Engineer: The target is the regulatory protein RecX from an unclassified Marinomonas: MDILIQIRESALNMLARREHSQFELRQKLASRFKEQAEEIENILLQLITDNYQSDQRFCESFIHFRQQKGYGKMRITAELRQKGINTDLMEASFNLLEVDWFELAYTLKRAKFGDTVSNDYKTRAKQYRYLQYRGFTSDQINYAIQEDSHNL

The starting design is a 66-residue minibinder: NTEEALSEAYKALMQADQAFDDDDDGDDEVFEAFERAWRAFMKAFRAYEKDNGNYDYLYDDFFFFY

Where do they meet?

Analyst: The binder's two helices and tail lie along a mostly helical, basic surface. Its acidic side chains pair with target Arg75, Arg81, Lys126, Arg129 and Arg134, while its aromatics meet target Ala78, Tyr130 and Tyr133. All structures and outcomes here are model predictions, so experiments could show something different.

Engineer: Each step modifies the binder, starting from the best design so far. What does Phe20→Tyr do?

Analyst: The predicted effect is neutral. On the first helix, either ring rests against target Lys112 and Tyr130, although a backbone hydrogen bond to Lys112 disappears. The starting design stays.

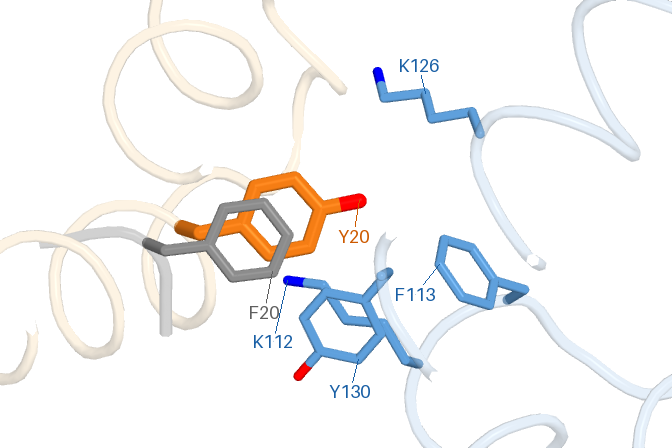
Phe20→Tyr near target Lys112 and Tyr130, with the old side chain gray, the new one orange and target residues blue. Only one of the repeated predictions is pictured each time, with dashes for its possible hydrogen bonds; the text counts only contacts that most of the models share.

Engineer: And Glu35→Gln with Glu49→Asp?

Analyst: The predicted effect is negative, so neither is kept. These second-helix glutamates form salt bridges with target Arg129 and Arg81 respectively, and the variant cannot be placed reliably. Lost charge at 35 or shorter reach at 49 could be responsible.

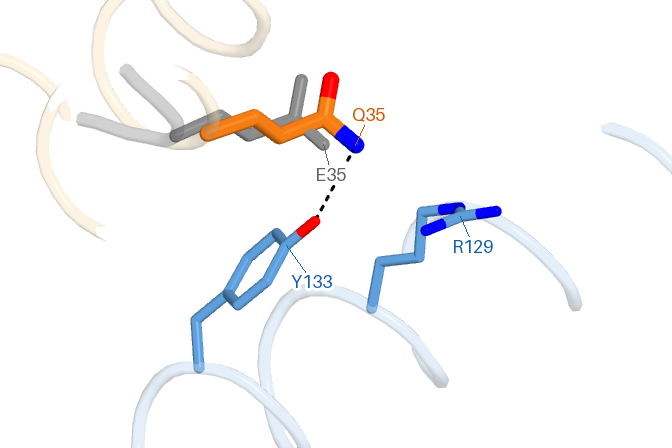
Glu35→Gln beside target Arg129 and Tyr133.

Engineer: What about Phe20→Tyr with Phe65→Pro?

Analyst: Together they make no predicted difference and are left behind. Tyr20 preserves the phenylalanine's contacts, and Pro65 brings a previously unengaged tail position against target Gln132. Losses elsewhere, including binder Arg39's hydrogen bond to target Tyr133, may offset that.

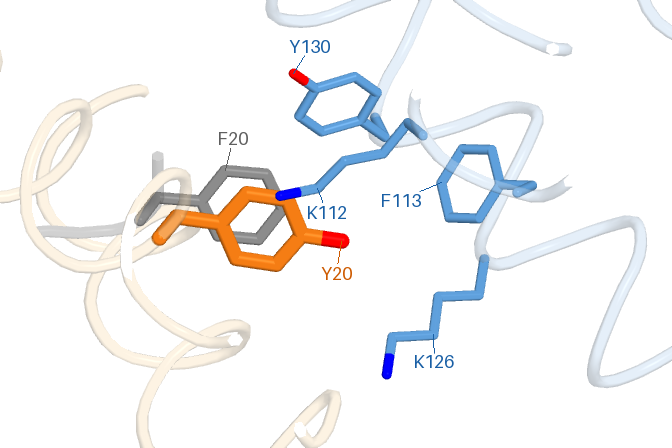
Phe20→Tyr with target Lys112, Phe113, Lys126 and Tyr130.

Engineer: How do Phe20→Leu and Asp21→Glu fare?

Analyst: The predicted effect is positive, making this the best design so far. Leu20 stays against target Tyr130 but lets go of Lys112. The longer Glu21 keeps the salt bridge to target Arg134 and adds a hydrogen bond to Tyr130. Extra reach may help, but neither replacement is isolated.

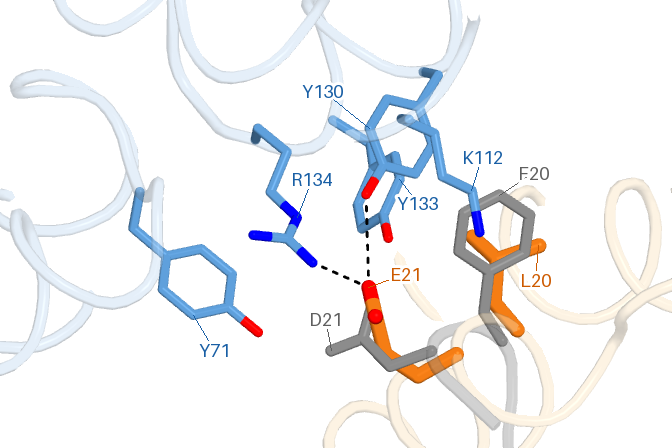
Phe20→Leu and Asp21→Glu near target Lys112, Tyr130 and Arg134.

Engineer: What follows from Phe31→Arg with Tyr59→Gln?

Analyst: A negative predicted effect, and both are dropped. Phe31, on the second helix, lies against target Arg129 and Tyr130, while Tyr59 in the tail has no lasting contact. The variant's placement is uncertain. An arginine might be repelled by this basic patch, though Gln59 could contribute too.

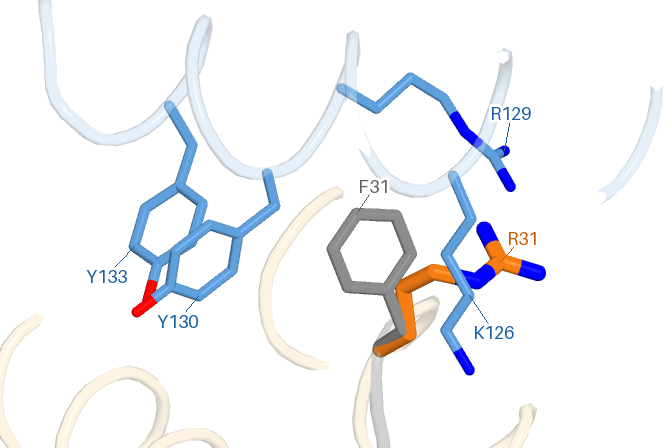
Phe31→Arg overlaid on the earlier pose, near target Arg129 and Tyr130.

Engineer: And Trp38→Tyr?

Analyst: Its predicted effect is negative, so tryptophan stays. Trp38 leans on target Arg75 from the second helix, and with tyrosine no dependable arrangement emerges. A smaller ring may cover less of the arginine, but the contacts do not settle the cause.

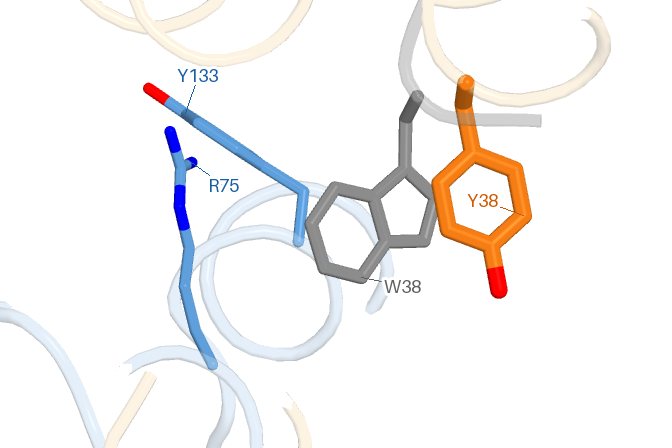
Trp38→Tyr overlaid on the earlier pose, with target Arg75 and Tyr133.

Engineer: What does Glu3→Trp bring?

Analyst: No appreciable predicted change, and it is not adopted. At the start of the first helix, a hydrogen bond to target Gln27 gives way to ring contact with target Phe23 and Gln27, apparently an even trade.

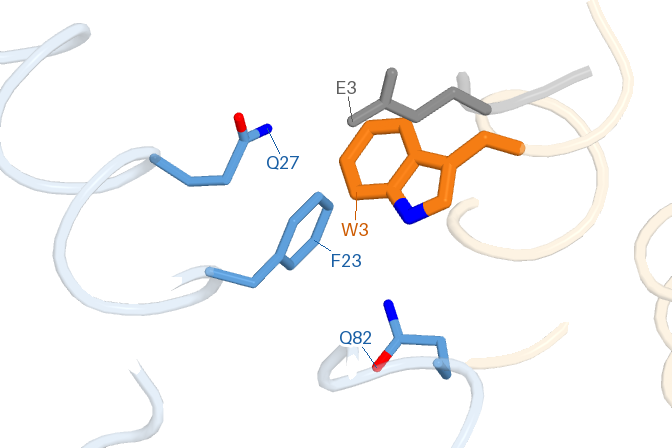
Glu3→Trp beside target Phe23 and Gln27.

Engineer: How about Met14→Lys?

Analyst: The predicted effect is strongly negative, so methionine remains. On the first helix it only grazes target Arg66, Arg75 and Glu79, yet the lysine variant has no reliable placement. Positive charge so near those arginines is a plausible cause.

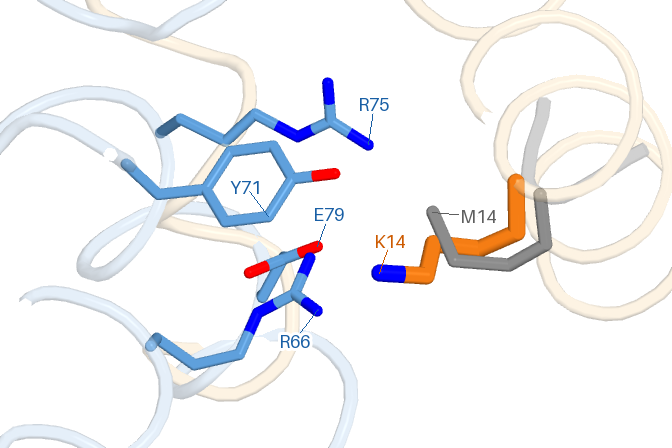
Met14→Lys overlaid on the earlier pose, among target Arg66, Arg75 and Glu79.

Engineer: And Phe41→Trp?

Analyst: Here the predicted effect is strongly positive, and this becomes the best design so far. Phe41, on the second helix, merely brushes target Ala78. Tryptophan spreads across target Arg75, Ala78 and Glu79 and hydrogen-bonds to Gln82, so it probably fills unused space while supplying a donor. The gain comes even though binder Glu21 loses target Tyr130 and Arg134, and binder Trp38 trades Arg75 for a bond to Tyr133's backbone.

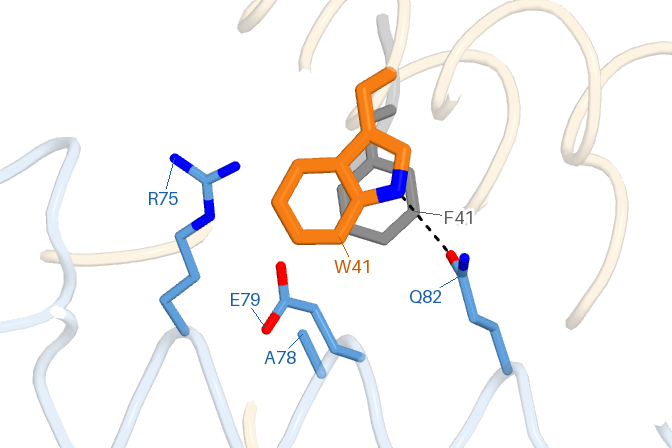
Phe41→Trp against target Arg75, Ala78, Glu79 and Gln82.

Engineer: What happens with Leu6→Ser?

Analyst: It has a negative predicted effect and is discarded. On the first helix, leucine's packing against target Gln82 becomes a hydrogen bond, and binder Trp41 loses contact with target Arg75. Nonpolar bulk seems more useful here than a small polar group.

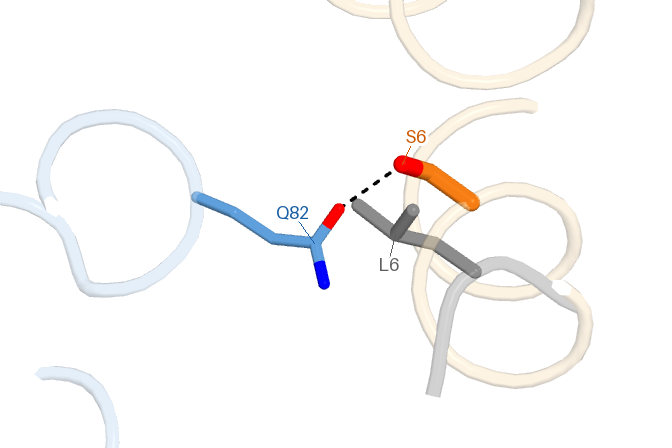
Leu6→Ser beside target Gln82.

Engineer: And Trp41→Tyr with Asn54→Trp?

Analyst: For this pair the predicted effect is strongly negative, so both are set aside. How the variant sits is unclear. Tyrosine may not reproduce Trp41's broad fit and bond to target Gln82, or tryptophan may crowd the loop where Asn54 skims target Arg81.

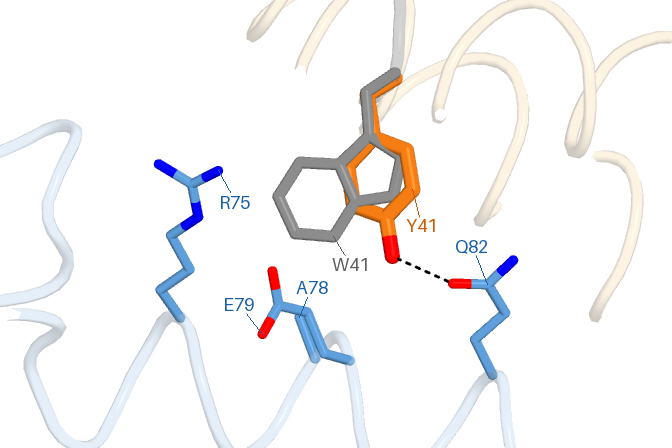
Trp41→Tyr with target Arg75, Ala78, Glu79 and Gln82.

Engineer: What comes of Asp17→Tyr with Phe31→Val?

Analyst: The predicted effect is negative, and neither carries forward. Asp17, on the first helix, bonds to target Tyr71 and Arg75, while Phe31 nestles among target Lys126, Arg129, Tyr130 and Tyr133. The variant sits differently, with Tyr17 against target Met74 and Thr137 and Val31 against Arg81. Losing the charge, the ring or both probably unseats it.

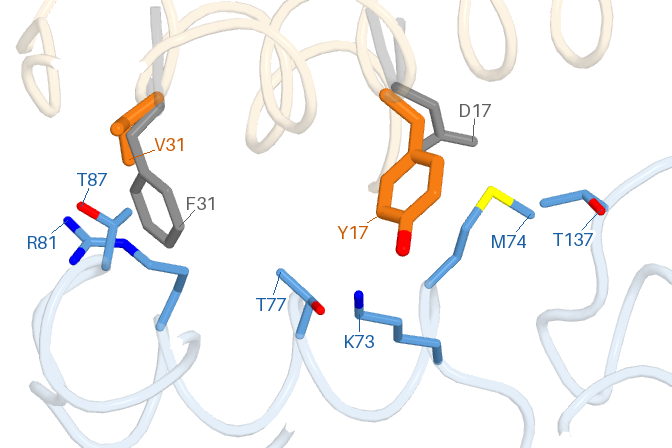
Asp17→Tyr and Phe31→Val, with the old binder overlaid on the new pose, near target Met74, Arg81 and Thr137.

Engineer: How about Glu3→Trp with Trp38→Phe?

Analyst: Their predicted effect is positive, and the pair joins the best design so far. Trp3 lies against target Phe23 and Gln27, giving up glutamate's hydrogen bond. Phe38 stays against target Tyr133 without the bond to its backbone, and binder Glu49 settles against target Arg81. Trp3 alone was neutral, which hints at Phe38, but that comparison predates Trp41.

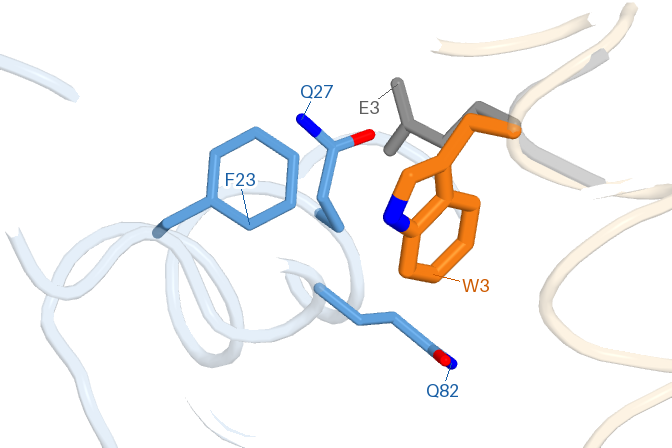
Glu3→Trp near target Phe23, Gln27 and Gln82.

Engineer: And Glu35→Gly with Phe38→Tyr?

Analyst: Negative is the predicted effect, so the design stays as it is. Tyr38 still meets target Tyr133, but glycine forfeits Glu35's salt bridge to target Arg129 and hydrogen bond to Tyr133. Binder Arg39 now lies near Arg129, like charge against like. Glycine may also loosen the helix.

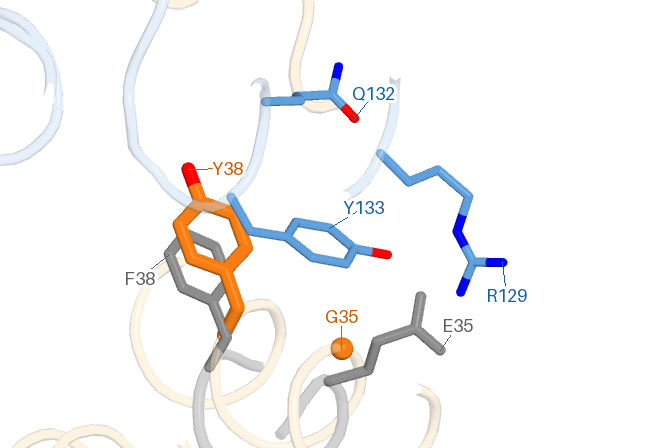
Glu35→Gly and Phe38→Tyr near target Arg129, Gln132 and Tyr133.

Engineer: What about Phe38→Tyr with Phe64→Lys?

Analyst: The prediction is essentially unchanged, and neither is retained. Either ring at 38 meets target Tyr133, and tail position 64 stays unengaged. Tyrosine thus seems tolerable in this background, pointing to Gly35 as the previous step's likelier problem.

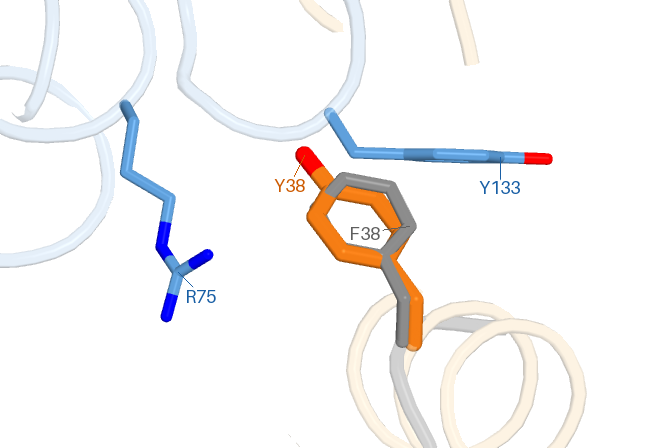
Phe38→Tyr with target Arg75 and Tyr133.

Engineer: What does Asp17→Glu do?

Analyst: Its predicted effect is neutral, so aspartate stays. Glutamate preserves the bonds to target Tyr71 and Arg75 and also reaches Arg134, while binder Leu13 loses Arg75. Either acid appears to suit this basic spot.

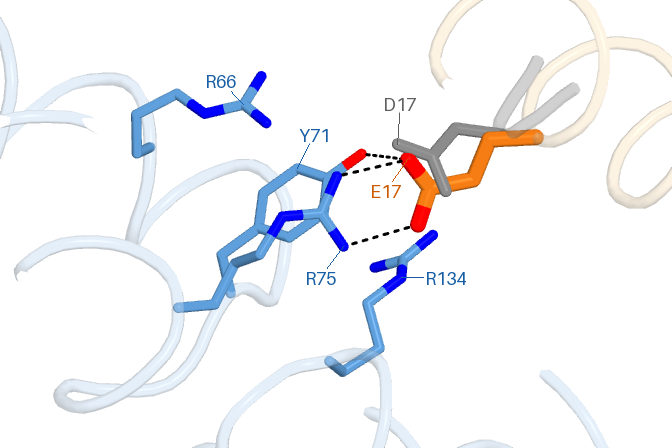
Asp17→Glu among target Tyr71, Arg75 and Arg134.

Engineer: And Leu13→Tyr with Asp28→Ser?

Analyst: They have a strongly negative predicted effect and are not kept. Tyr13, on the first helix, retains leucine's contact with target Arg75 and adds a hydrogen bond. Ser28, on the second, loses the salt bridge to target Lys126, which also parts from binder Phe31. That lost pairing may matter, though tyrosine's bulk cannot be excluded.

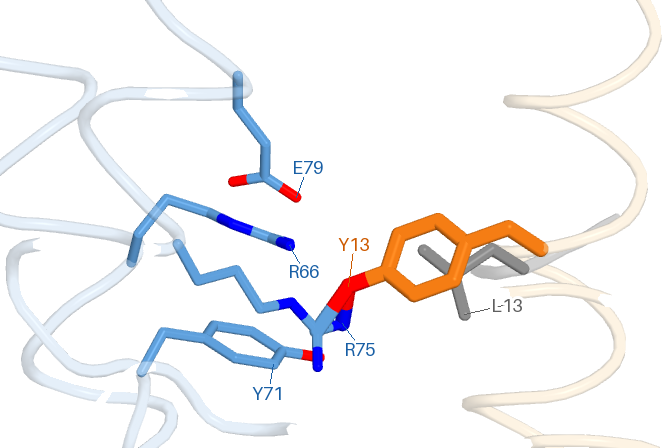
Leu13→Tyr near target Arg66, Tyr71, Arg75 and Glu79.

Engineer: How does Asn54→Ile fare?

Analyst: The predicted effect is negligible, and asparagine remains. Both side chains only skim target Arg81 from the loop, which may explain the indifference.

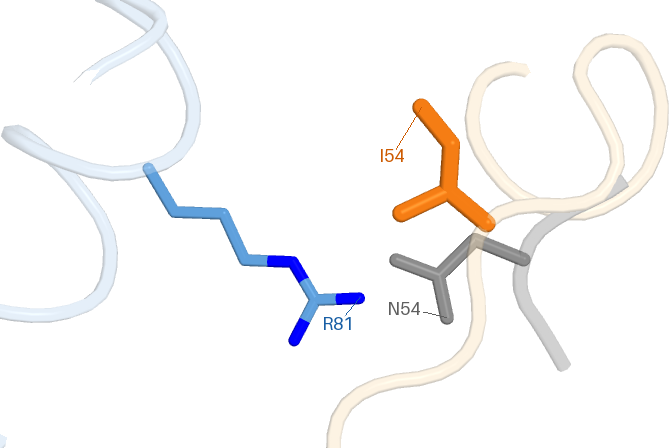
Asn54→Ile beside target Arg81.

Engineer: Which design comes out best overall?

Analyst: The one carrying Glu3→Trp, Phe20→Leu, Asp21→Glu, Trp38→Phe and Phe41→Trp. It is predicted to be far better than the start, with a confidently modelled interface: NTWEALSEAYKALMQADQALEDDDDGDDEVFEAFERAFRAWMKAFRAYEKDNGNYDYLYDDFFFFY

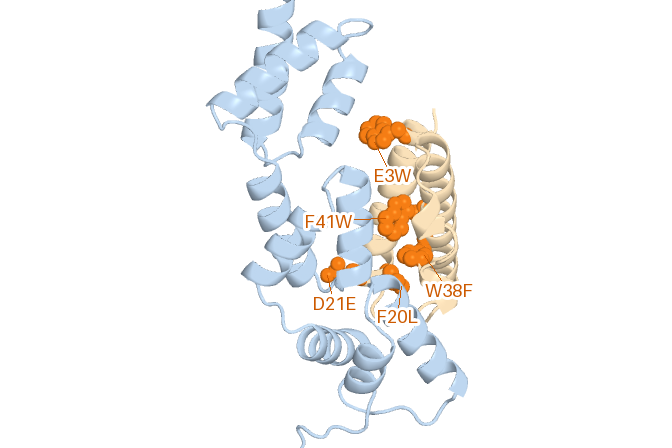
The final complex, with the target pale blue, the binder pale orange and side chains that differ from the start as orange spheres.

Engineer: So what does this target want from a binder?

Analyst: The predictions most clearly favor tryptophan at binder position 41, covering target Arg75, Ala78 and Glu79 and bonding to Gln82. They also favor leucine at 6 against target Gln82, and either acid at 17 facing target Tyr71 and Arg75.

Evidence from paired replacements is less certain. It supports phenylalanine at 31 and 38 around target Tyr133, and acids at 28, 35 and 49 opposite target Lys126, Arg129 and Arg81. Leu20 and Glu21 help as a pair, finally meeting target Tyr130 and Lys69 respectively. Positions 3, 54, 64 and 65 tolerate some change.

The predictions argue against positive charge at 14 and probably 31, removing the acids that face basic residues, and shrinking the side chain at 6 or 41. An added hydrogen bond alone does not ensure a better predicted design.